Scientist: A lone histidine sits on a helix of our target, a helix-turn-helix domain-containing protein from Alphaproteobacteria. The binder is a nanobody, and both chains are numbered sequentially, without antibody conventions.

Target: MTLRSNLMTALRHEVKRWNVTQAEAAARLGISQPRLNKLVKGRFNEFRLDTLAELASKAGLTLRMTIAAPKPPPKKKRAAEKTPVAA

Starting nanobody: QVQLQESGGGLVQAGGSLRLSCAASRSLDSINLLNWYRQPPGMQRELVATIANLGLELYADSVKGRFTISRDRARNTVYLQMNSLKPEDTGVYYCNAIVVDRYSGAEYDYWGQGTQVTVSS

Predicted structure:
């Protein structure tokens, strides 16, 4: 799941919770009803990340990002599906 | 199918702290979003906090800076640390999991039973 996809899913869920018409939800978010329909249908490729963050703010939500230290690459996983052969 | 079990609610004085826990019946990596909701007395259920992969956290503006969502993948548990509690934070707190089928895109959500938080002045 991409960051845009995660954020869009959260916004779709919040809009559903409002239990209002798409016209009313669009008004709350400050977007057109056709654009709200794309949001509700999960057309995440049609929304930039900054746009989704702005919509989250209009929904009364504050976005935070936590950056973790990179994991080291796995040493070897080529034979993960099979039993290794003893040399 | 995800089963969720909340714990950690109770009575606390204003300014105090509580930590809520939500144990999930399956790996947190298989759950797309984990949420805390609350339902204040006589009011509609409202989103409090969200955690997702890639470091995404969302907070209601009303709890920003006071509440922190986190998770422990080894224990399949998500937490809500609630500091500087106010009487308006009183309500039933619910854990919620959203699972998105990677192939069909179908969205499924699962709810816990809720845990009561009461903040007295």
């Amino acid at each position: 799941m991409t960051l845009r996809s995660n954020l869009m899913t959260a916004l779709r869920h919040e809009v559903k919770r409002w239990n209002v018409t798409q016209a009313e939800a669009a008004a709350r978010l400050g977007i057109s009803q056709p654009r709200l329909n794309k949001l509700v249908k999960g057309r995440f490729n049609e929304f930039r990340l900054d746009t989704l963050a702005e919509l989250a703010s209009k929904a009364g939500l504050t976005l935070r990002m936590t950056i973790a230290a990179p994991k080291p690459p796995p040493k070897k996983k080529r034979a993960a599906e099979k039993t290794p052969v003893a040399a | 199918q995800v089963q969720l079990q909340e714990s950690g609610g109770g009575l606390v004085q204003a300014g105090g702290s509580l930590r809520l826990s939500c144990a999930a019946s399956r790996s947190l990596d298989s759950i797309n979003l984990l949420n805390w909701y609350r339902q204040p007395p006589g009011m509609q259920r409202e989103l409090v906090a969200t955690i997702a992969n890639l470091g995404l956290e969302l907070y209601a503006d009303s709890v920003k800076g006071r509440f922190t969502i986190s998770r422990d993948r080894a224990r399949n548990t998500v937490y809500l640390q609630m500091n500087s509690l106010k009487p308006e934070d009183t309500g039933v707190y619910y854990c919620n999991a959203i699972v998105v089928d990677r192939y069909s895109g179908a969205e499924y959500d699962y709810w816990g039973q809720g845990t009561q938080v009461t903040v007295s002045s």

How do they meet?

Colleague: Every structure and binding effect here is predicted, and none is measured. The nanobody's Tyr37 and Ile98 meet that histidine, His13. Its CDR2 loop pairs backbone to backbone with the target's Thr62, Arg64 and Thr66, and lays side chains between that strand and the helix. We compare each mutant with the reference, the best design so far.

Scientist: Take L33I with L56F. Leu33 in CDR1 rests on the target's Thr9 and Ala10, and Leu56 in CDR2 lies among its Leu3, Asn6, Leu7, Leu63 and Met65.

Colleague: The pair is computed to be unfavorable. Ile33 keeps the same partners, while Phe56 reaches Ala10 but leaves Met65, and the binder's Leu54 loses its packing. The ring may displace the loop, though either edit could be responsible.

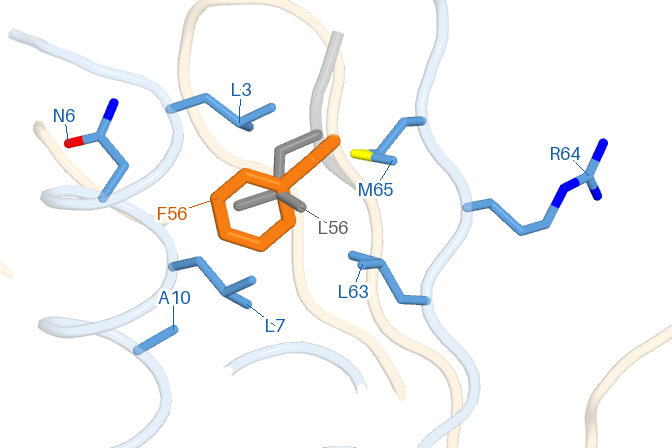
L56F among target residues including Leu3, Leu7, Leu63 and Met65, with the old side chain gray, the new one orange and the target's residues blue. Here and below, any dashes link polar atoms that lie close in one sampled model; the text follows the consensus of the predictions, so the two can differ.

Scientist: What about G55D? Gly55 in CDR2 makes a backbone hydrogen bond with the target's Thr66.

Colleague: It is predicted to be strongly deleterious. The bond survives and Asp55 adds packing on Thr66, so contacts don't explain it. The loop may need a backbone shape that glycine adopts more easily than other residues.

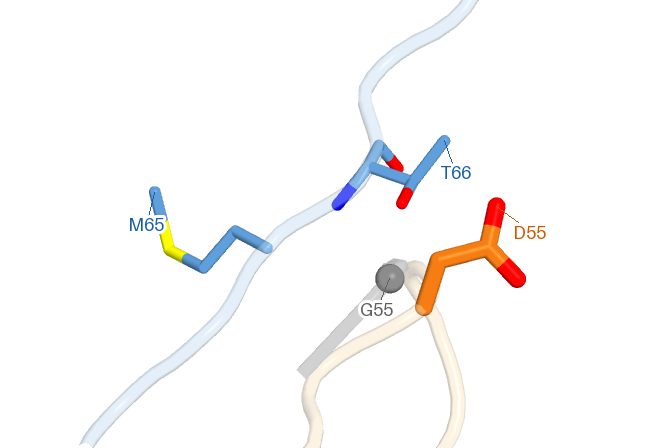
G55D beside the target's Met65 and Thr66.

Scientist: And E57R with L58Y? In CDR2, Glu57 pairs with and leans on the target's Arg64 and hydrogen-bonds to Thr66. Leu58 touches its Leu7 and Leu63.

Colleague: That mutant is predicted to be severely damaging, and no reliable bound arrangement emerges. Arginine would bring positive charge beside Arg64, and tyrosine might crowd the leucines, but we can't separate those possibilities.

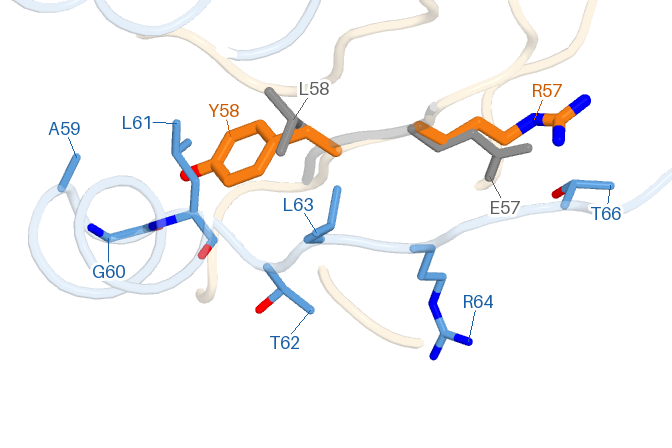
E57R and L58Y laid onto the earlier design's pose, near the target's Leu61, Leu63, Arg64 and Thr66.

Scientist: How does G55T do, at the glycine that pairs with the target's Thr66?

Colleague: Threonine is computed to be unfavorable. The pairing holds, but the binder's Asn53 loses its backbone hydrogen bond to the target's Asn6, and Leu54 comes away from Thr2 and Leu3. That suggests a side chain here distorts the loop.

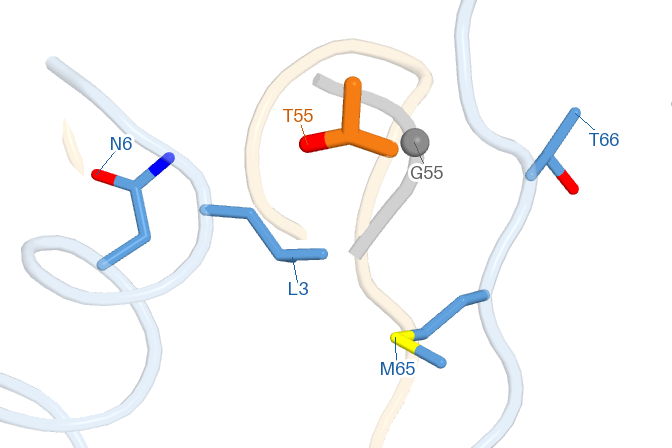
G55T with the target's Leu3, Asn6, Met65 and Thr66.

Scientist: In CDR1, Asn32 only grazes the target's Met1. What happens with N32T?

Colleague: The edit is predicted to be neutral, so Asn32 stays. Thr32 brushes Met1 and Asn6. Some CDR2 contacts shift or disappear, including Gly55's bond with Thr66, without an evident net cost. Position 32 seems peripheral.

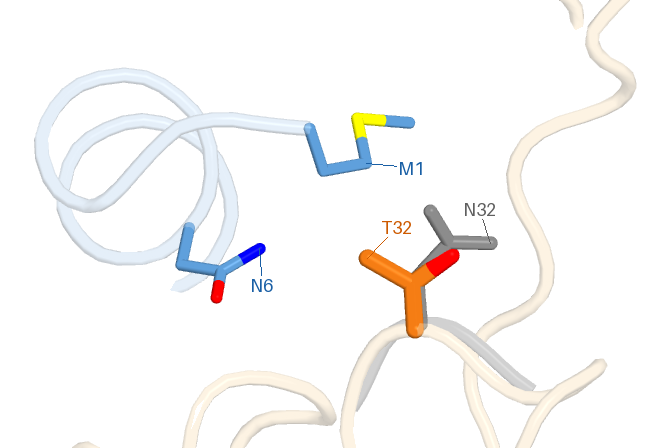
N32T near the target's Met1 and Asn6.

Scientist: Consider Y103A with Y108D. Neither CDR3 tyrosine has a lasting contact with the target.

Colleague: Both together are predicted to be tolerated, with no real gain, and aren't kept. The replacements also stay clear of the target, which probably explains it, although the binder's Glu57 picks up a salt bridge with the target's Arg64.

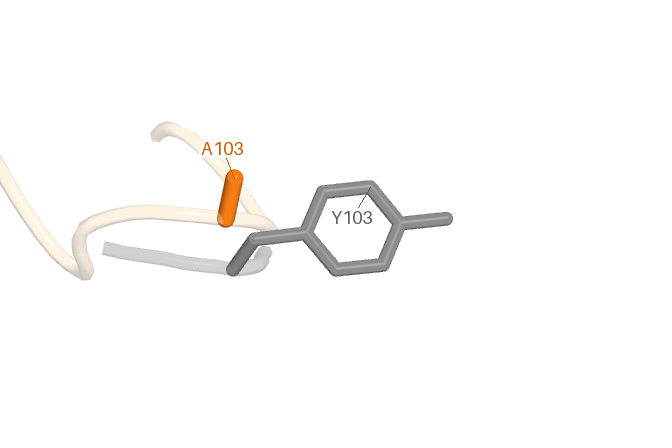
Y103A, with the old binder laid onto the new pose and no target residue close enough to draw.

Scientist: Then L56Y with N96L? Leu56 occupies the patch around the target's Leu7 and Leu63, and Asn96 in CDR3 just reaches His13.

Colleague: The combination is computed to be highly unfavorable, and the complex can't be modelled with confidence. A large ring with a hydroxyl may suit that greasy patch poorly, but N96L could also contribute.

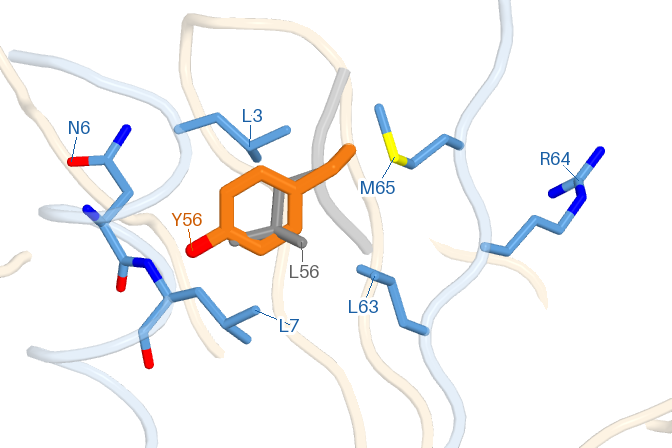
L56Y amid the target's Leu3, Asn6, Leu7, Leu63 and Met65.

Scientist: What of L54E with Y59S, both in CDR2? Leu54 lies against the target's Thr2 and Leu3. Tyr59 pairs with its Thr62 backbone and leans on Arg64.

Colleague: This mutant is predicted to be beneficial and becomes the reference. Glu54 only skims the target's first residues and Asn6. Ser59 keeps the backbone bond without packing on Arg64. The binder's Leu58 gains the target's Leu61, while Glu57 loses its side-chain bond to Thr66. Perhaps polar residues suit these edges, though neither edit can take the credit alone.

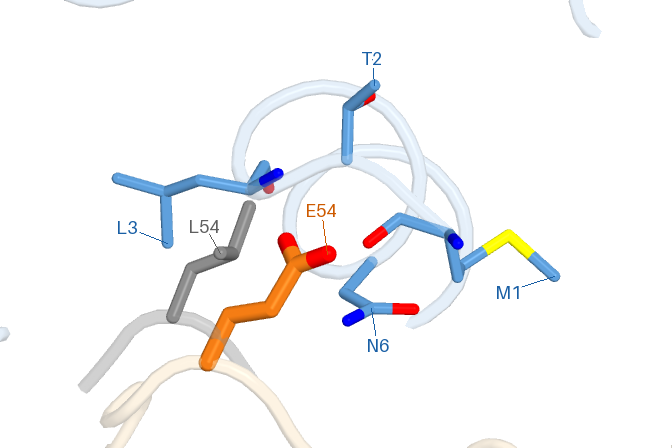
L54E next to the target's Met1, Thr2, Leu3 and Asn6.

Scientist: From there, how about G55S with D109Y? Gly55 still pairs with the target's Thr66, and Asp109 in CDR3 lightly touches His13.

Colleague: They are predicted to be very damaging. Ser55 keeps the bond and packs on Thr66, and Tyr109 packs on His13, so added contact is no guarantee. Given the earlier mutants, I suspect the loss of glycine, without excluding the tyrosine.

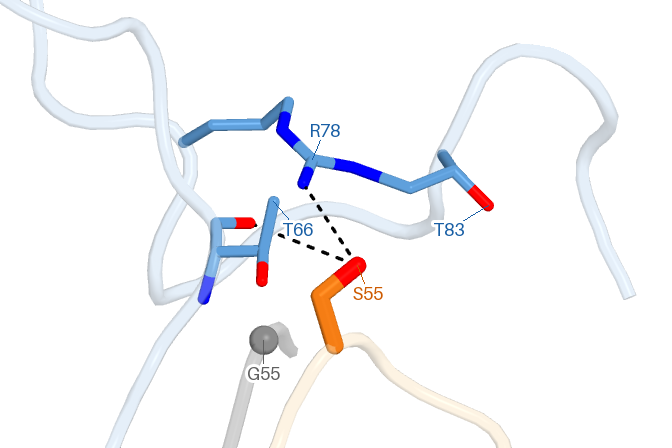
G55S with the target's Thr66, Arg78 and Thr83.

Scientist: Next is L56I with G105R. Leu56 now contacts the target's Leu3, Asn6, Leu7 and Leu63, while Gly105 in CDR3 has no regular partner.

Colleague: The pair is computed to be favorable, and both edits join the reference. Ile56 sits on Asn6, Leu7 and Leu63, and Arg105 grazes the target's Ser5. Asn6 gains a hydrogen bond from the binder's Asn53 and a backbone one with Glu54. Isoleucine's branched shape favors strands and may settle the loop, but its effect isn't isolated.

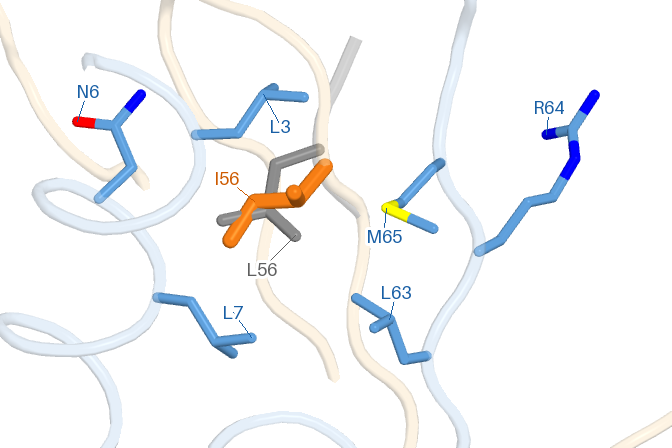
L56I against the target's Leu3, Asn6, Leu7 and Leu63.

Scientist: So Asn53 in CDR2 hydrogen-bonds to the target's Asn6. What does N53R do?

Colleague: It is predicted to be markedly deleterious. Arg53 hardly reaches Asn6, and the binder's Ala52 and Ile56 stop packing on that residue. Asn32 and Glu54 form substitute bonds to it, but Glu54's backbone bond goes. The long, charged side chain probably upsets a close fit around Asn6.

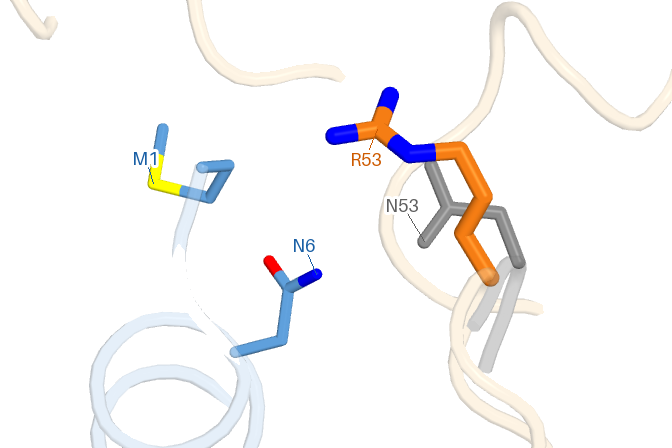
N53R near the target's Met1 and Asn6.

Scientist: And L33I with R105F? Leu33 covers the target's Thr9 and Ala10, and Arg105 brushes its Ser5.

Colleague: Together they are computed to be strongly unfavorable. Ile33 retains both partners, Phe105 finds no stable one, and the binder's Asn53 and Glu54 lose their bonds to the target's Asn6. Both mutants carrying L33I lose ground, which casts suspicion on it, though it never appears alone.

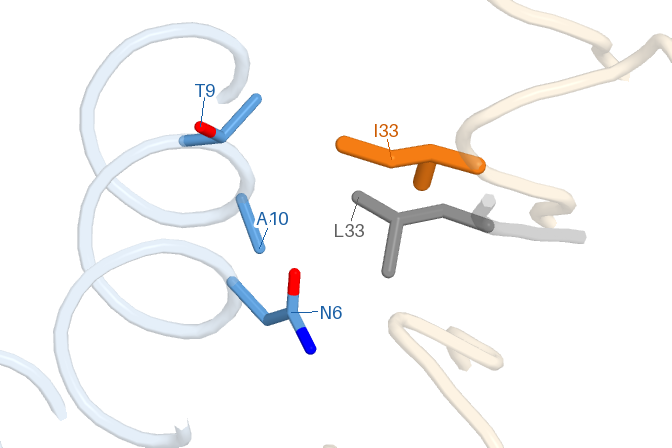
L33I facing the target's Asn6, Thr9 and Ala10.

Scientist: Suppose we combine G55T with E57W. Gly55 pairs with the target's Thr66, and Glu57 holds its Arg64 through backbone pairing, packing and a salt bridge.

Colleague: That is predicted to be severely damaging, with no trustworthy pose. G55T is already costly by itself, and tryptophan can't form the salt bridge, so the two may compound each other.

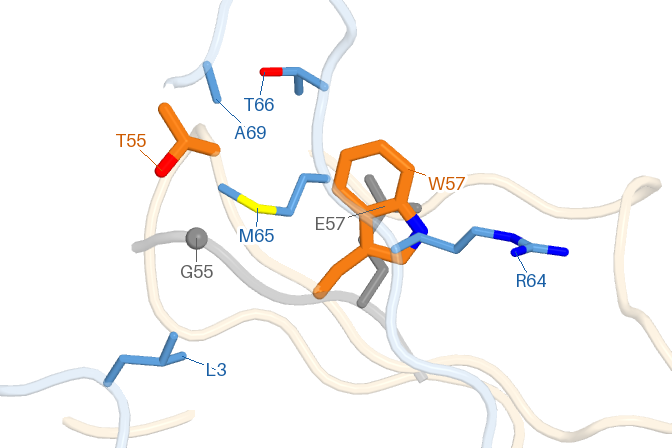
G55T and E57W near the target's Arg64, Met65 and Thr66.

Scientist: What about L58T with V100M? Leu58 nestles against the target's Leu7, Leu61 and Leu63, while Val100 in CDR3 skims Thr9.

Colleague: The prediction is strongly deleterious, and the binder's placement becomes uncertain. A smaller, more polar threonine would likely cover those leucines poorly, although the methionine's share is unknown.

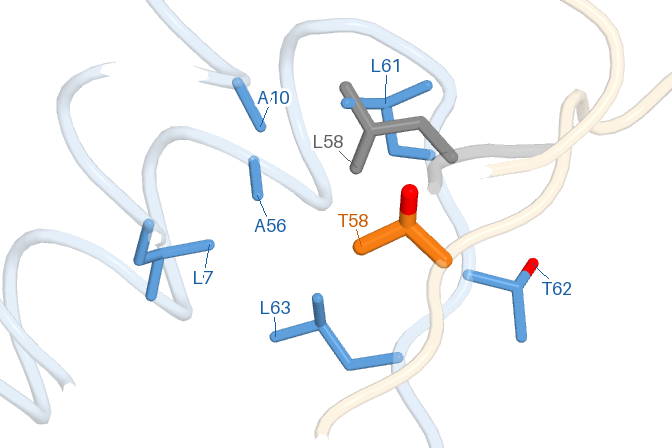
L58T with the target's Leu7, Leu61 and Leu63 around it.

Scientist: Now N32F with I98R. Asn32 lightly touches the target's Asn6, and Ile98 in CDR3 presses on His13.

Colleague: This pair is computed to be highly unfavorable, again without a dependable complex. Arginine may be too long for the space at His13 and would bring positive charge toward the target's Arg12. The bulky Phe32 could interfere too.

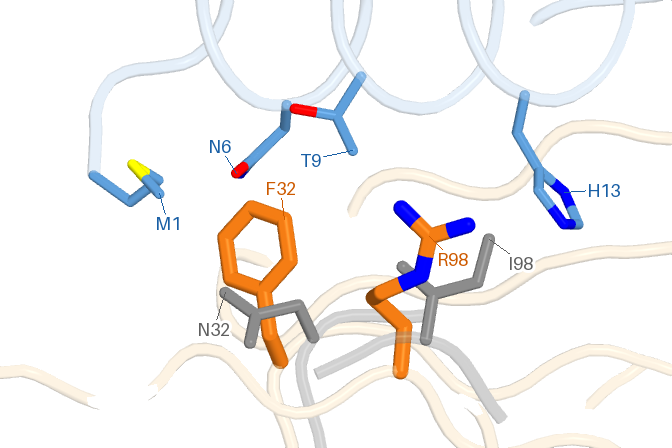
N32F and I98R near the target's Met1, Asn6, Thr9 and His13.

Scientist: Ser59 pairs with the backbone of the target's Thr62. How does S59L fare?

Colleague: Leucine is predicted to be tolerated but no better, so serine remains. Leu59 makes the same bond, as tyrosine does in the starting design. This position seems to work mainly through its backbone.

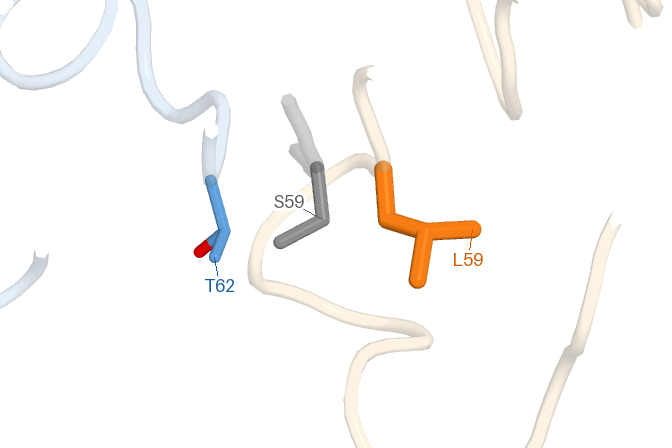
S59L beside the target's Thr62.

Scientist: And I98V, where the isoleucine packs against the target's His13?

Colleague: It is predicted to be advantageous, and the reference takes it on. Val98 still touches His13. The binder's Leu33 and Tyr37 now pack on the histidine too, and Tyr37 gains a hydrogen bond to the target's Glu14. Removing a methyl group plausibly lets the helix settle closer.

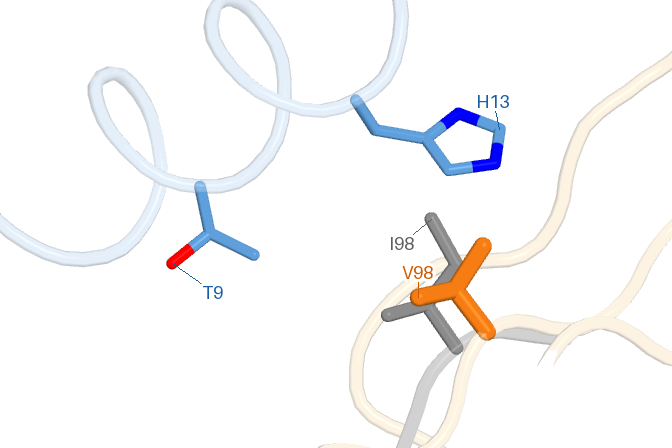
I98V by the target's Thr9 and His13.

Scientist: What happens with N53D and I56Y? In this reference Asn53 just grazes the target's Met1, and Ile56 contacts its Leu3, Asn6, Leu7, Leu63 and Met65.

Colleague: The mutant is computed to be very unfavorable. Asp53 brushes Asn6, and Tyr56 keeps the patch except for Met65. The binder also loses Leu33's packing on His13, Tyr37's bond to Glu14 and Glu54's backbone bond to Asn6. Every mutant with a ring at 56 fares worse, suggesting poor fit, though each carries another edit.

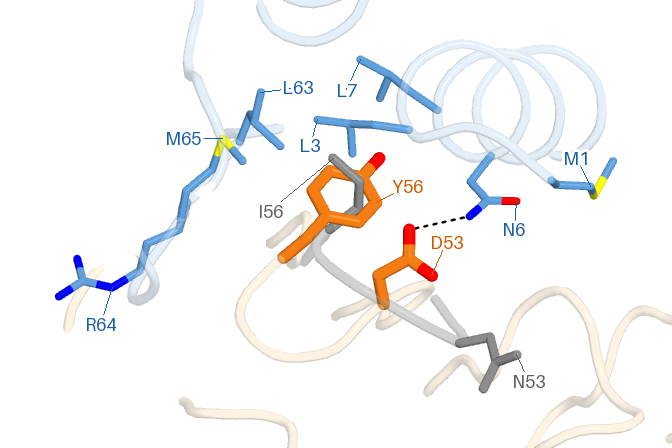
N53D and I56Y with the target's Met1, Asn6, Leu7, Leu63 and Met65.

Scientist: How about G55S alone, with Gly55 still bonded to the backbone of the target's Thr66?

Colleague: Serine is predicted to be strongly deleterious. The pairing persists and Asn53 packs on the target's Asn6, but Glu54 loses its backbone bond there, and Ile56 slips off Leu63 and Met65. Even a small side chain seems to disturb the loop.

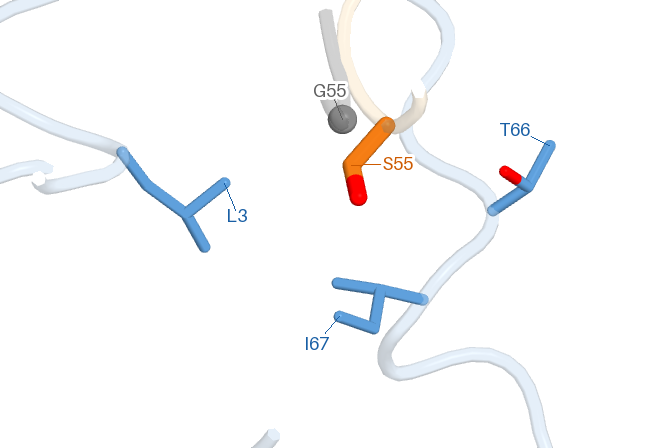
G55S near the target's Leu3, Thr66 and Ile67.

Scientist: Which design comes out best overall?

Colleague: The one carrying L54E, L56I, Y59S, I98V and G105R. It is computed to be far more favorable than the start, and its interface is modelled with confidence.

Final nanobody: QVQLQESGGGLVQAGGSLRLSCAASRSLDSINLLNWYRQPPGMQRELVATIANEGIELSADSVKGRFTISRDRARNTVYLQMNSLKPEDTGVYYCNAVVVDRYSRAEYDYWGQGTQVTVSS

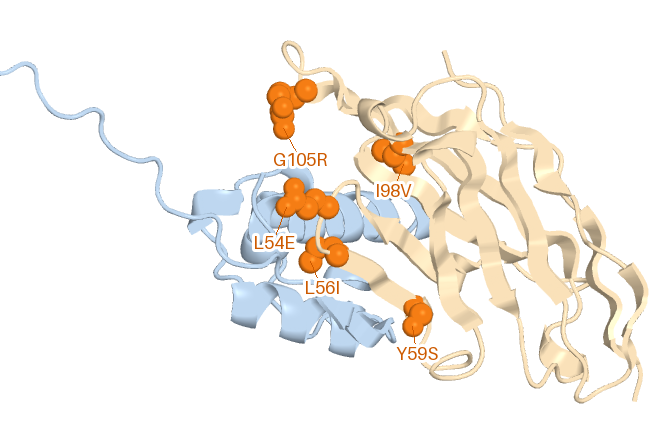
The whole final complex, with the target pale blue, the binder pale orange and side chains that differ from the start as orange spheres.

Scientist: So what does this target want from a binder?

Colleague: The predictions favor a CDR2 that extends the target's strand, with binder positions 55, 57, 59 and 61 pairing with Thr66, Arg64, Thr62 and Gly60. Glycine is preferred at 55, glutamate at 57 complements Arg64, and 59 accepts different side chains. Aliphatic residues, Ile56 and Leu58, cover the hydrophobic patch around the target's Leu7 and Leu63.

Along the helix, they favor a compact Val98 at His13, flanked by Leu33 and Tyr37, with Ala52, Asn53 and Glu54 near Asn6, and Glu107 forming a salt bridge with Arg12. They argue against a side chain at 55 or arginine at 53. Less certainly, because those edits come in pairs, they discourage rings at 56, isoleucine at 33, arginine at 98, and replacing Glu57 or Leu58.